A histidine set in a loop between an aspartate and a leucine was the landmark of this binding site, with two tryptophans and several tyrosines offering aromatic surface around it. The target was a plasmid pRiA4b Orf3-like domain-containing protein from Euryarchaeota, possibly just one domain of it.

Target sequence: MPALRFRVKSAWNPRGLWRDIVIGENRTLEDLHRGINHGFGLDFDHLWFFARGQKYWGSGARFVHPVELEEAYYDEWPGVRGEARDAGETPLSDLNLKVRDRLSYLFDYGGEWRFYMILKGEIEDEPSDKEPEVVKGEGEKIENQYGPGLPR

Starting binder, a 94-residue minibinder: DEVAELLREVREFLRELEADGDEDDAEYREEVAADLLFNARALQAAERELRRADRRGRRRGAGAARERLEGLLLQLRYSLRRRLRRRRRRRRRR

In silico complex, binder last:
Amino acid sequence: MPALRFRVKSAWNPRGLWRDIVIGENRTLEDLHRGINHGFGLDFDHLWFFARGQKYWGSGARFVHPVELEEAYYDEWPGVRGEARDAGETPLSDLNLKVRDRLSYLFDYGGEWRFYMILKGEIEDEPSDKEPEVVKGEGEKIENQYGPGLPR
Amino acid sequence: DEVAELLREVREFLRELEADGDEDDAEYREEVAADLLFNARALQAAERELRRADRRGRRRGAGAARERLEGLLLQLRYSLRRRLRRRRRRRRRR
Repeated sequence: MPALRFRVKSAWNPRGLWRDIVIGENRTLEDLHRGINHGFGLDFDHLWFFARGQKYWGSGARFVHPVELEEAYYDEWPGVRGEARDAGETPLSDLNLKVRDRLSYLFDYGGEWRFYMILKGEIEDEPSDKEPEVVKGEGEKIENQYGPGLPR
Repeated sequence: DEVAELLREVREFLRELEADGDEDDAEYREEVAADLLFNARALQAAERELRRADRRGRRRGAGAARERLEGLLLQLRYSLRRRLRRRRRRRRRR
């Protein structure tokens, strides 16, 4: 079972701010989220989700931060549960991604830091449980994800 | 309604944060305040967008707008809970 290589691009500057991340296919979307946050300099204090394709809101099945599915949050705010799935329980292998398939990633529902990624290929000599690792990239990490004038 | 109540909680937290007044934490306070204010404005805009979509009767547009509004409510609540936990932890370390 191999590792996967993703090219993750900022949607607002896809040629100037991006990272290639290698991650074992048995790792989860939550693990990929951590790799993205580390690679771009985002903190872990906000909600986020993945969705297939190029849509963000209204995409149907979203893979969300596990806290959104905790009973205390869900019972208080029941409209969100819909078709949402737990990113922490979704291995990348379960997505059945092919080369050129796209995932979208939205970080911070207020700031709406939008990314998309393309599966570039498999790396057979890396373990299927490999922790996410940034192996290539361009552009500096985001310095101020809070406050007015955030990229959107 | 839920939006109004959450916005009141945000304003109360921001008043308490400013009153805390620890100079060593000025950058942290500025970042927290900017984040909460930005998200509060986004929540208000999402509520207005949902009301517009409902008036037009657009099922698909209203669905996405509702999804966004509910996500913002959850995130802002989550952010407040995390900030309150951090404040309690710092007070215990005194």

Nothing was measured in the laboratory: every structure and every effect on binding came from a model's predictions.

The binder met the target mainly through helix 3, with support from helix 2. Each step made one edit to the template, meaning the best design up to that point, and was judged against it.

## Step 1: A64D

The A64D mutant was predicted to bind just as the template did. Ala64, on helix 3, had rested against the target's Trp57, whereas aspartate only grazed Lys55, Trp57 and Gly58. Elsewhere, the binder's Leu74 gained packing and its Arg81 lost a salt bridge to the target's Glu76. These shifts apparently balanced, and the template was unchanged.

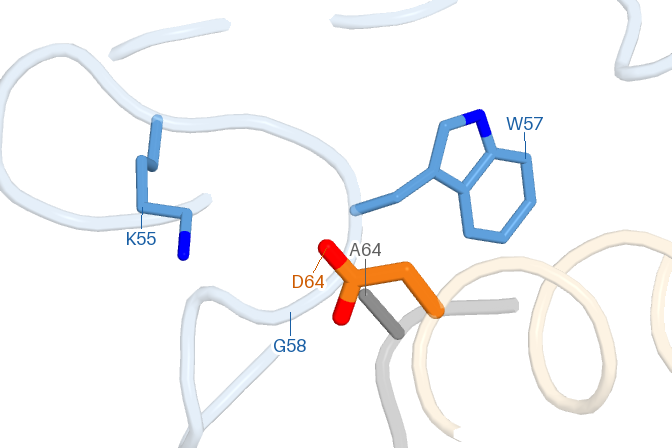
A64D beside the target's Lys55, Trp57 and Gly58, with the old side chain gray, the new one orange and target residues blue. Throughout, dashed lines are the polar contacts of just the one model drawn; the text goes by what most predictions agree on, which may be fewer bonds.

## Step 2: Q75L

With Q75L, predicted affinity decreased. Gln75, on helix 3, had packed among the target's His46, Leu47, Asp108 and Tyr109, hydrogen-bonding to Asp108 and to the backbones of Leu47 and Tyr109. Leucine kept only the packing on Leu47 and Tyr109, and the binder's Asp35 lost its hydrogen bond to His46. Giving up polar contacts with none in return probably explained why the edit failed.

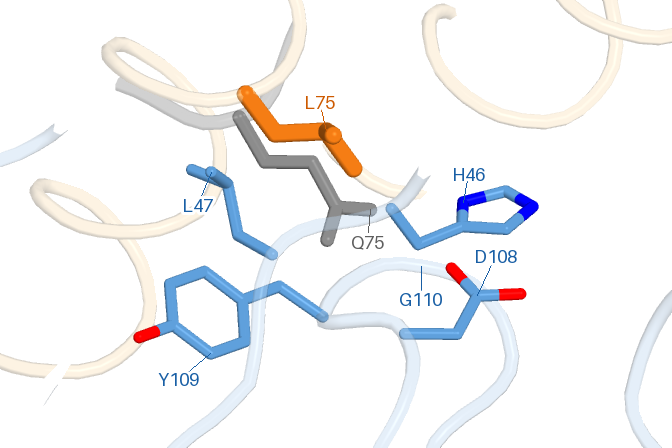
Q75L among the target's His46, Leu47, Asp108 and Tyr109.

## Step 3: E70A

The E70A variant's modelled binding was stronger than the template's. Glu70, on helix 3, had lain against the target's Gly79 and Val80, with a hydrogen bond to the Val80 backbone. Alanine gave up that bond but packed on Trp77 and Val80, and the binder's Leu69 also reached Trp77. A small nonpolar group seemed to suit this hydrophobic patch better than a carboxylate. E70A entered the template.

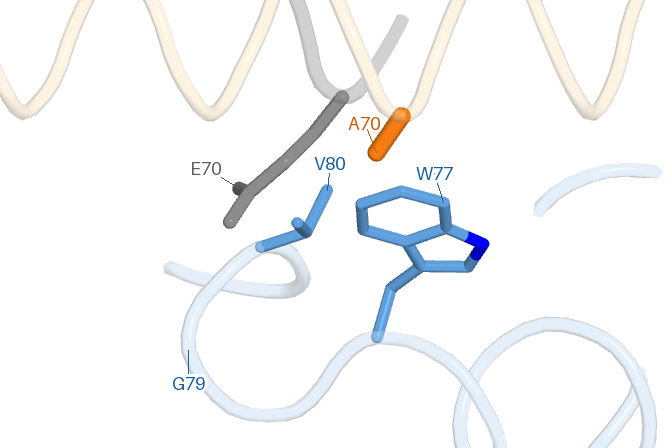
E70A beside the target's Trp77, Gly79 and Val80.

## Step 4: L72R

Making L72R sent predicted binding down. Leu72, on helix 3, had packed on the target's Tyr109. Arginine instead hydrogen-bonded to that residue's backbone and formed a salt bridge with Glu112, while the binder's Gln75 lost touch with Asp108. The new polar contacts, which carry a cost in displaced water, apparently did not repay these losses. Leucine stayed.

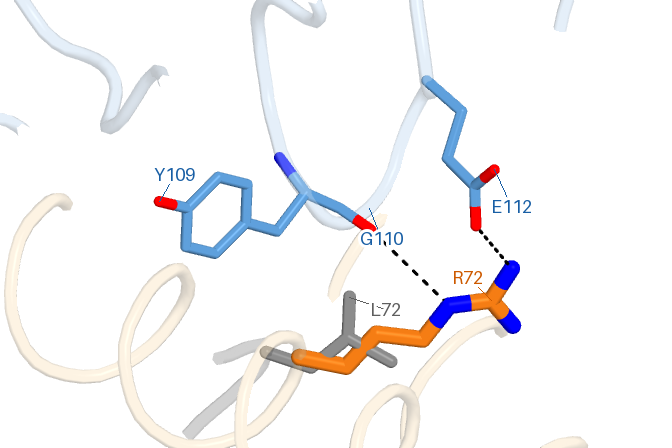
L72R near the target's Tyr109, Gly110 and Glu112.

## Step 5: A42S

The short version for A42S was likely no change in binding. Ala42, on helix 2, only brushed the target's Gly110, and serine did the same. Its hydroxyl found no partner on the target, and the edit was not kept.

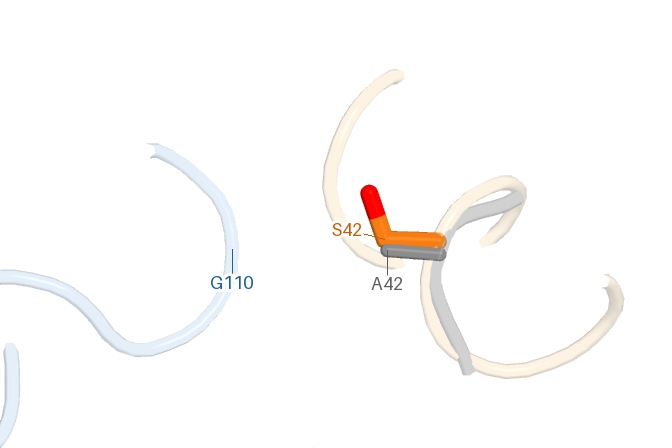
A42S next to the target's Gly110.

## Step 6: Q75Y

The Q75Y mutant was expected to bind about as avidly as the template. Tyrosine gave up all of Gln75's hydrogen bonds and its contact with the target's Asp108 and Tyr109, but packed on His46 and Leu47 and hydrogen-bonded to His46. Unlike leucine, it offered a polar contact in exchange, which may have compensated. Glutamine remained in the template.

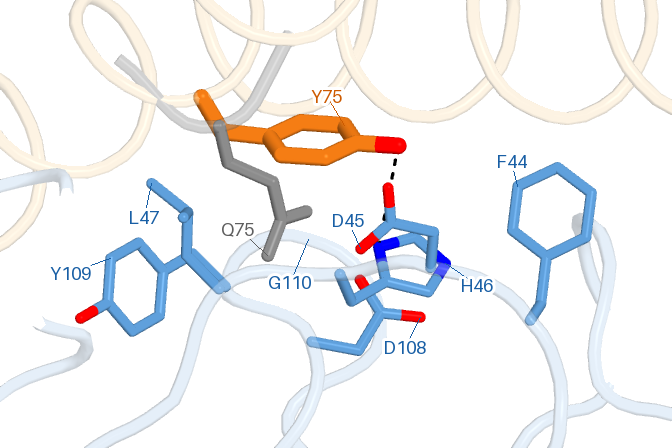
Q75Y among the target's His46, Leu47, Asp108 and Tyr109.

## Step 7: Y78S

In the model, Y78S lowered affinity. Tyr78, on helix 3, had spread across the target's Asp45, His46, Leu47, His65 and Val67 and hydrogen-bonded to His65. Serine made no lasting contact with the target. It retained a hydroxyl but presumably lacked the reach and packing surface that the ring supplied, so tyrosine was kept.

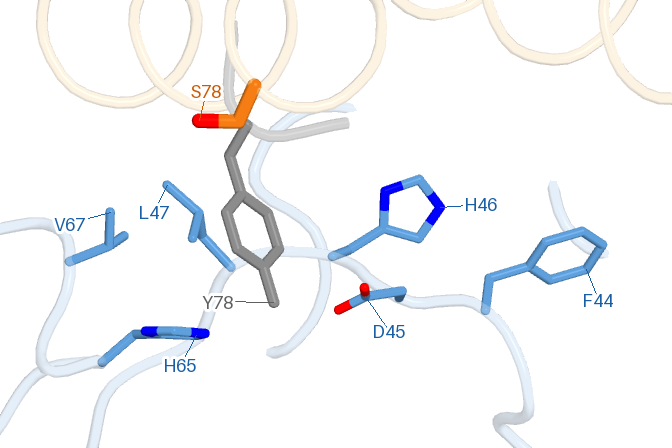
Y78S facing the target's Asp45, His46, Leu47, His65 and Val67.

## Step 8: G71A

For G71A, computed binding was on par with the template's. Gly71, on helix 3, had scarcely met the target's Tyr109. The added methyl group packed on both Trp57 and Tyr109, but the binder's Ala64 and Glu67 lost their packing on Trp57. Contact seemed to have moved rather than grown, and the edit was set aside.

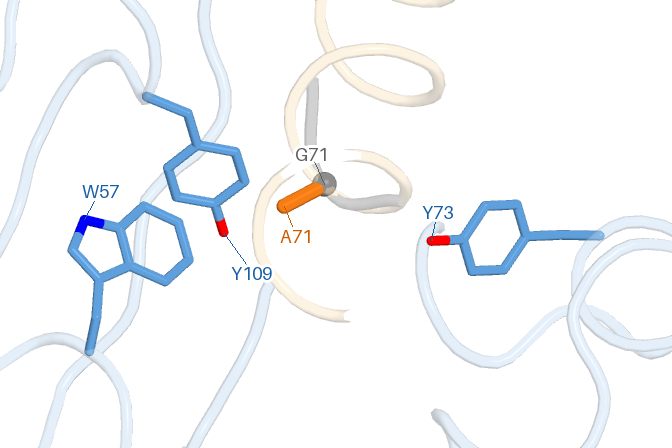
G71A near the target's Trp57, Tyr73 and Tyr109.

## Step 9: R68L

With R68L in place, predicted binding stayed put. Arg68, on helix 3, had packed on the target's Trp57 and formed a salt bridge with Glu112. Leucine preserved only the packing, which suggested that the salt bridge was dispensable as long as the tryptophan stayed covered. The template kept arginine.

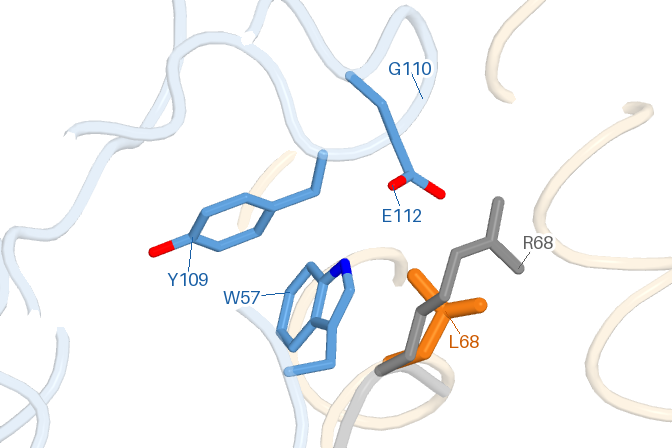
R68L near the target's Trp57 and Glu112.

## Step 10: E31K

E31K came out as likely no change in binding. Glu31, on helix 2, had leaned on the target's Tyr146, and lysine did likewise despite its opposite charge. The contact probably relied on the carbon stretch that both side chains share. The edit was not adopted.

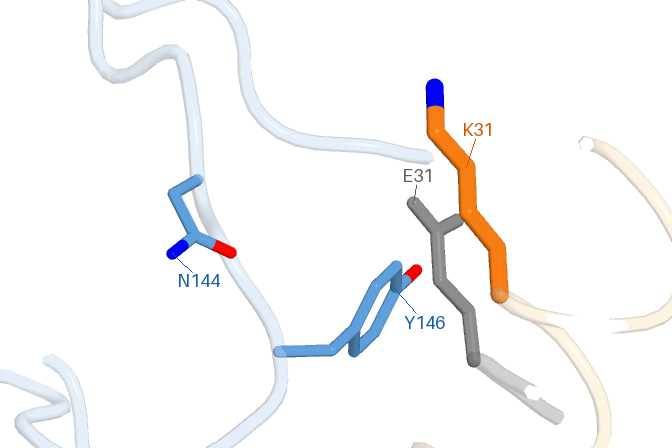
E31K beside the target's Asn144 and Tyr146.

## Step 11: Q75V

The Q75V mutant was predicted to bind far less avidly than the template. Valine touched only the target's Leu47 and Tyr109 and made none of glutamine's hydrogen bonds. The binder's Tyr78 also lost packing on Asp45 and Leu47, as did its Arg82 on Asp45. A short, branched, nonpolar side chain apparently could neither span this pocket nor support its neighbours' contacts, and it was rejected.

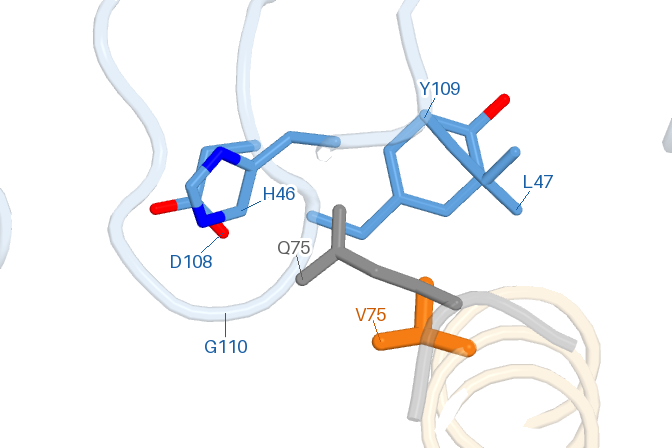
Q75V among the target's His46, Leu47, Asp108 and Tyr109.

## Step 12: Q75W

With Q75W, expected affinity fell. Tryptophan packed on the target's Asp45, His46 and Leu47 but made no hydrogen bond to the target and left Asp108 and Tyr109 behind. The binder's Tyr78 and Arg82 lost the same packing as with valine. Set beside tyrosine, this suggested that an aromatic ring alone was not enough. Gln75 stayed.

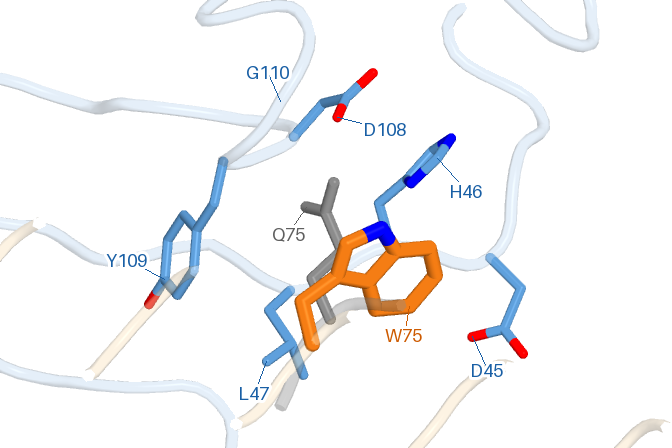
Q75W among the target's Asp45, His46, Leu47, Asp108 and Tyr109.

## Step 13: R82A

The R82A variant's predicted binding matched the template's. Arg82, on helix 3, had packed on the target's Phe44 and Asp45, hydrogen-bonded to the Phe44 backbone and formed a salt bridge with Asp45. Alanine merely grazed Asp45. The lost contacts did not explain so neutral a result, though neighbouring binder arginines may have covered for them. The template stood.

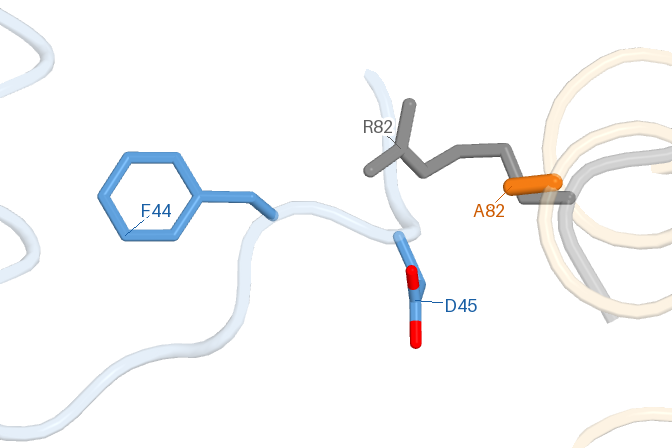
R82A beside the target's Phe44 and Asp45.

## Step 14: R83A

Making R83A left modelled binding about where it was. Arg83, also on helix 3, had formed a salt bridge with the target's Asp45, while alanine had no steady contact. With Arg82 still present, this charge was plausibly redundant. The edit was not carried forward.

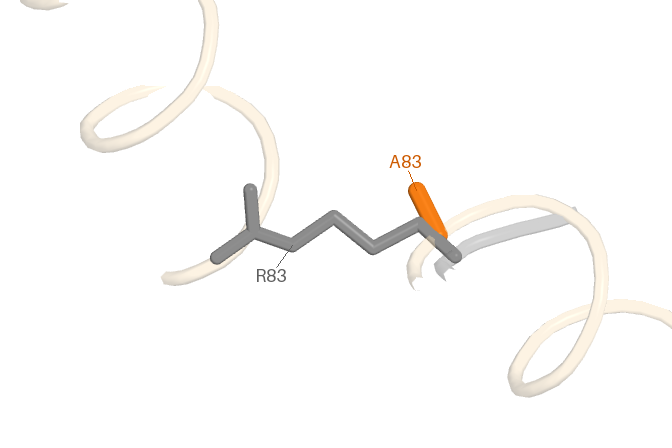
R83A, with the old binder laid onto the new pose and no target residue close enough to be drawn.

## Step 15: N39K

The verdict on N39K was likely worse binding. Asn39, on helix 2, had hydrogen-bonded to the backbone of the target's Gly110. Lysine traded this for a hydrogen bond to His46 and a salt bridge with Asp108, and the binder's Gln75 lost its hold on Asp108. The longer, charged side chain may have competed with a neighbour for its partner. Asparagine was retained.

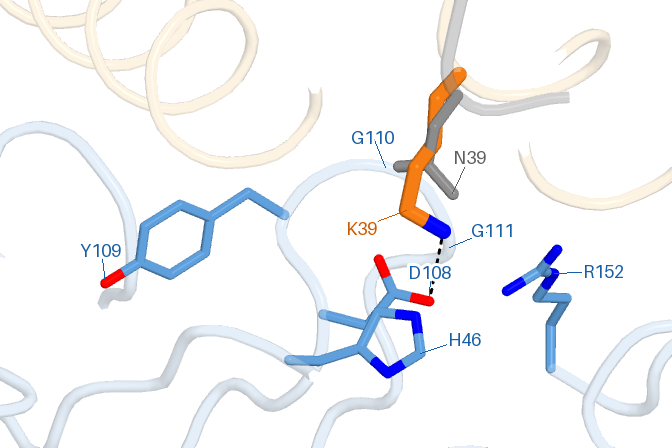
N39K near the target's His46, Asp108 and Gly110.

## Step 16: A64L

The A64L mutant was expected to bind more avidly than the template. Like alanine, leucine packed on the target's Trp57, so the gain involved no new partner. Its larger hydrophobic surface probably covered more of the indole ring, something the aspartate of step 1 was poorly suited to do. A64L joined E70A in the template.

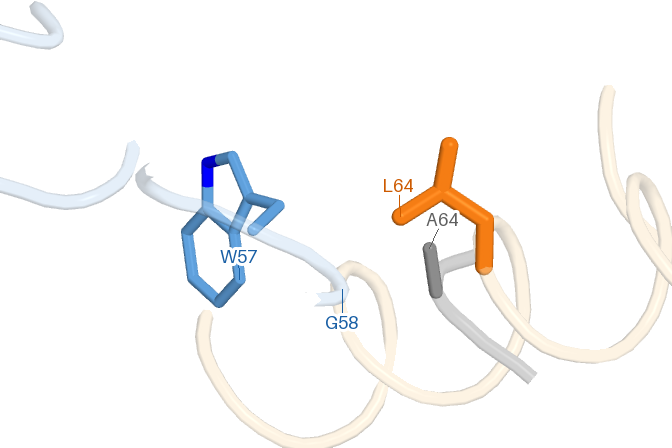
A64L beside the target's Trp57 and Gly58.

## Step 17: Q75E

With Q75E, predicted affinity dropped sharply. Glutamate kept the hydrogen bonds to the backbones of the target's Leu47 and Tyr109 and added one to His46. However, where glutamine had hydrogen-bonded to Asp108, two negative charges now sat close together, and the binder's Asp35 lost packing on His46. Since the two side chains are nearly identical in shape, repulsion was the likeliest cause. The edit was discarded.

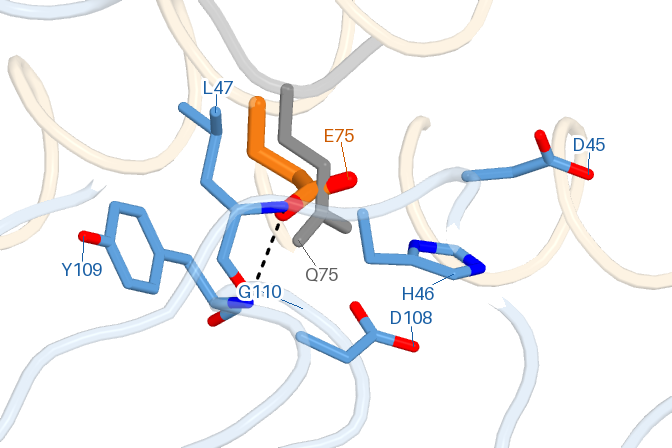
Q75E among the target's His46, Leu47, Asp108 and Tyr109.

## Step 18: A34R

For A34R, computed binding was level with the template's. Ala34, on helix 2, had made no stable contact, whereas arginine packed on the target's Tyr146 and hydrogen-bonded to its backbone. The new contacts brought no clear benefit, perhaps because fixing a flexible side chain has its own cost. The template was unchanged.

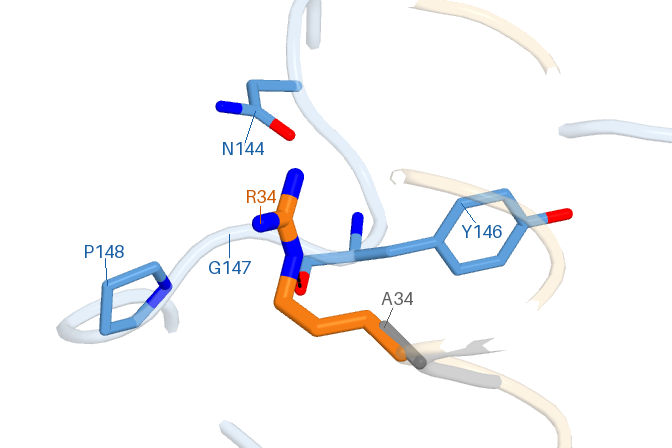
A34R near the target's Tyr146, Gly147 and Pro148.

## What the target wanted

The best design was the template from step 16, carrying E70A and A64L. It was predicted to bind better than the starting binder, and its interface was modelled with confidence.

Final sequence: DEVAELLREVREFLRELEADGDEDDAEYREEVAADLLFNARALQAAERELRRADRRGRRRGAGLARERLAGLLLQLRYSLRRRLRRRRRRRRRR

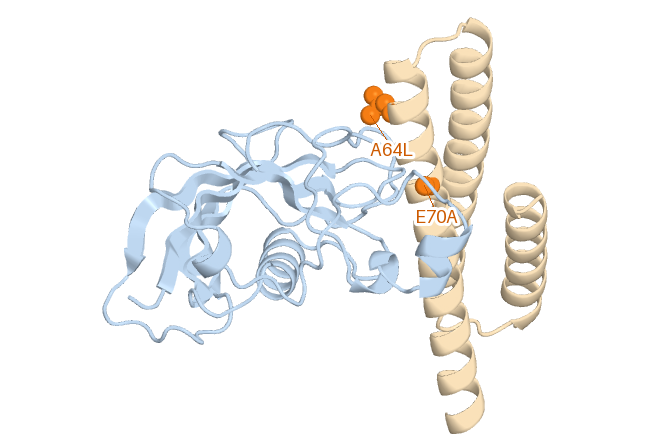
The final complex, with the target pale blue, the binder pale orange and the side chains that differ from the start as orange spheres.

The predictions favored a polar centre flanked by hydrophobic packing. At the centre, binder position 75 called for a neutral side chain that could hydrogen-bond to the target: glutamine, or about equally tyrosine. Position 78 favored its large tyrosine across the target's His46, Leu47 and His65, and position 39 its asparagine against the Gly110 backbone. On the flanks, the predictions favored leucine at 64 against Trp57, alanine at 70 against Trp77 and Val80, and leucine at 72 against Tyr109.

The choices to avoid were above all glutamate or valine at 75, then leucine or tryptophan there, serine at 78, lysine at 39 and arginine at 72. Single edits at 31, 34, 42, 68, 71, 82 and 83 made little predicted difference. Salt bridges were a poor guide on this acidic surface: removing those of Arg68, Arg82 or Arg83 one at a time cost little, while new ones from positions 39 and 72 came with weaker predicted binding.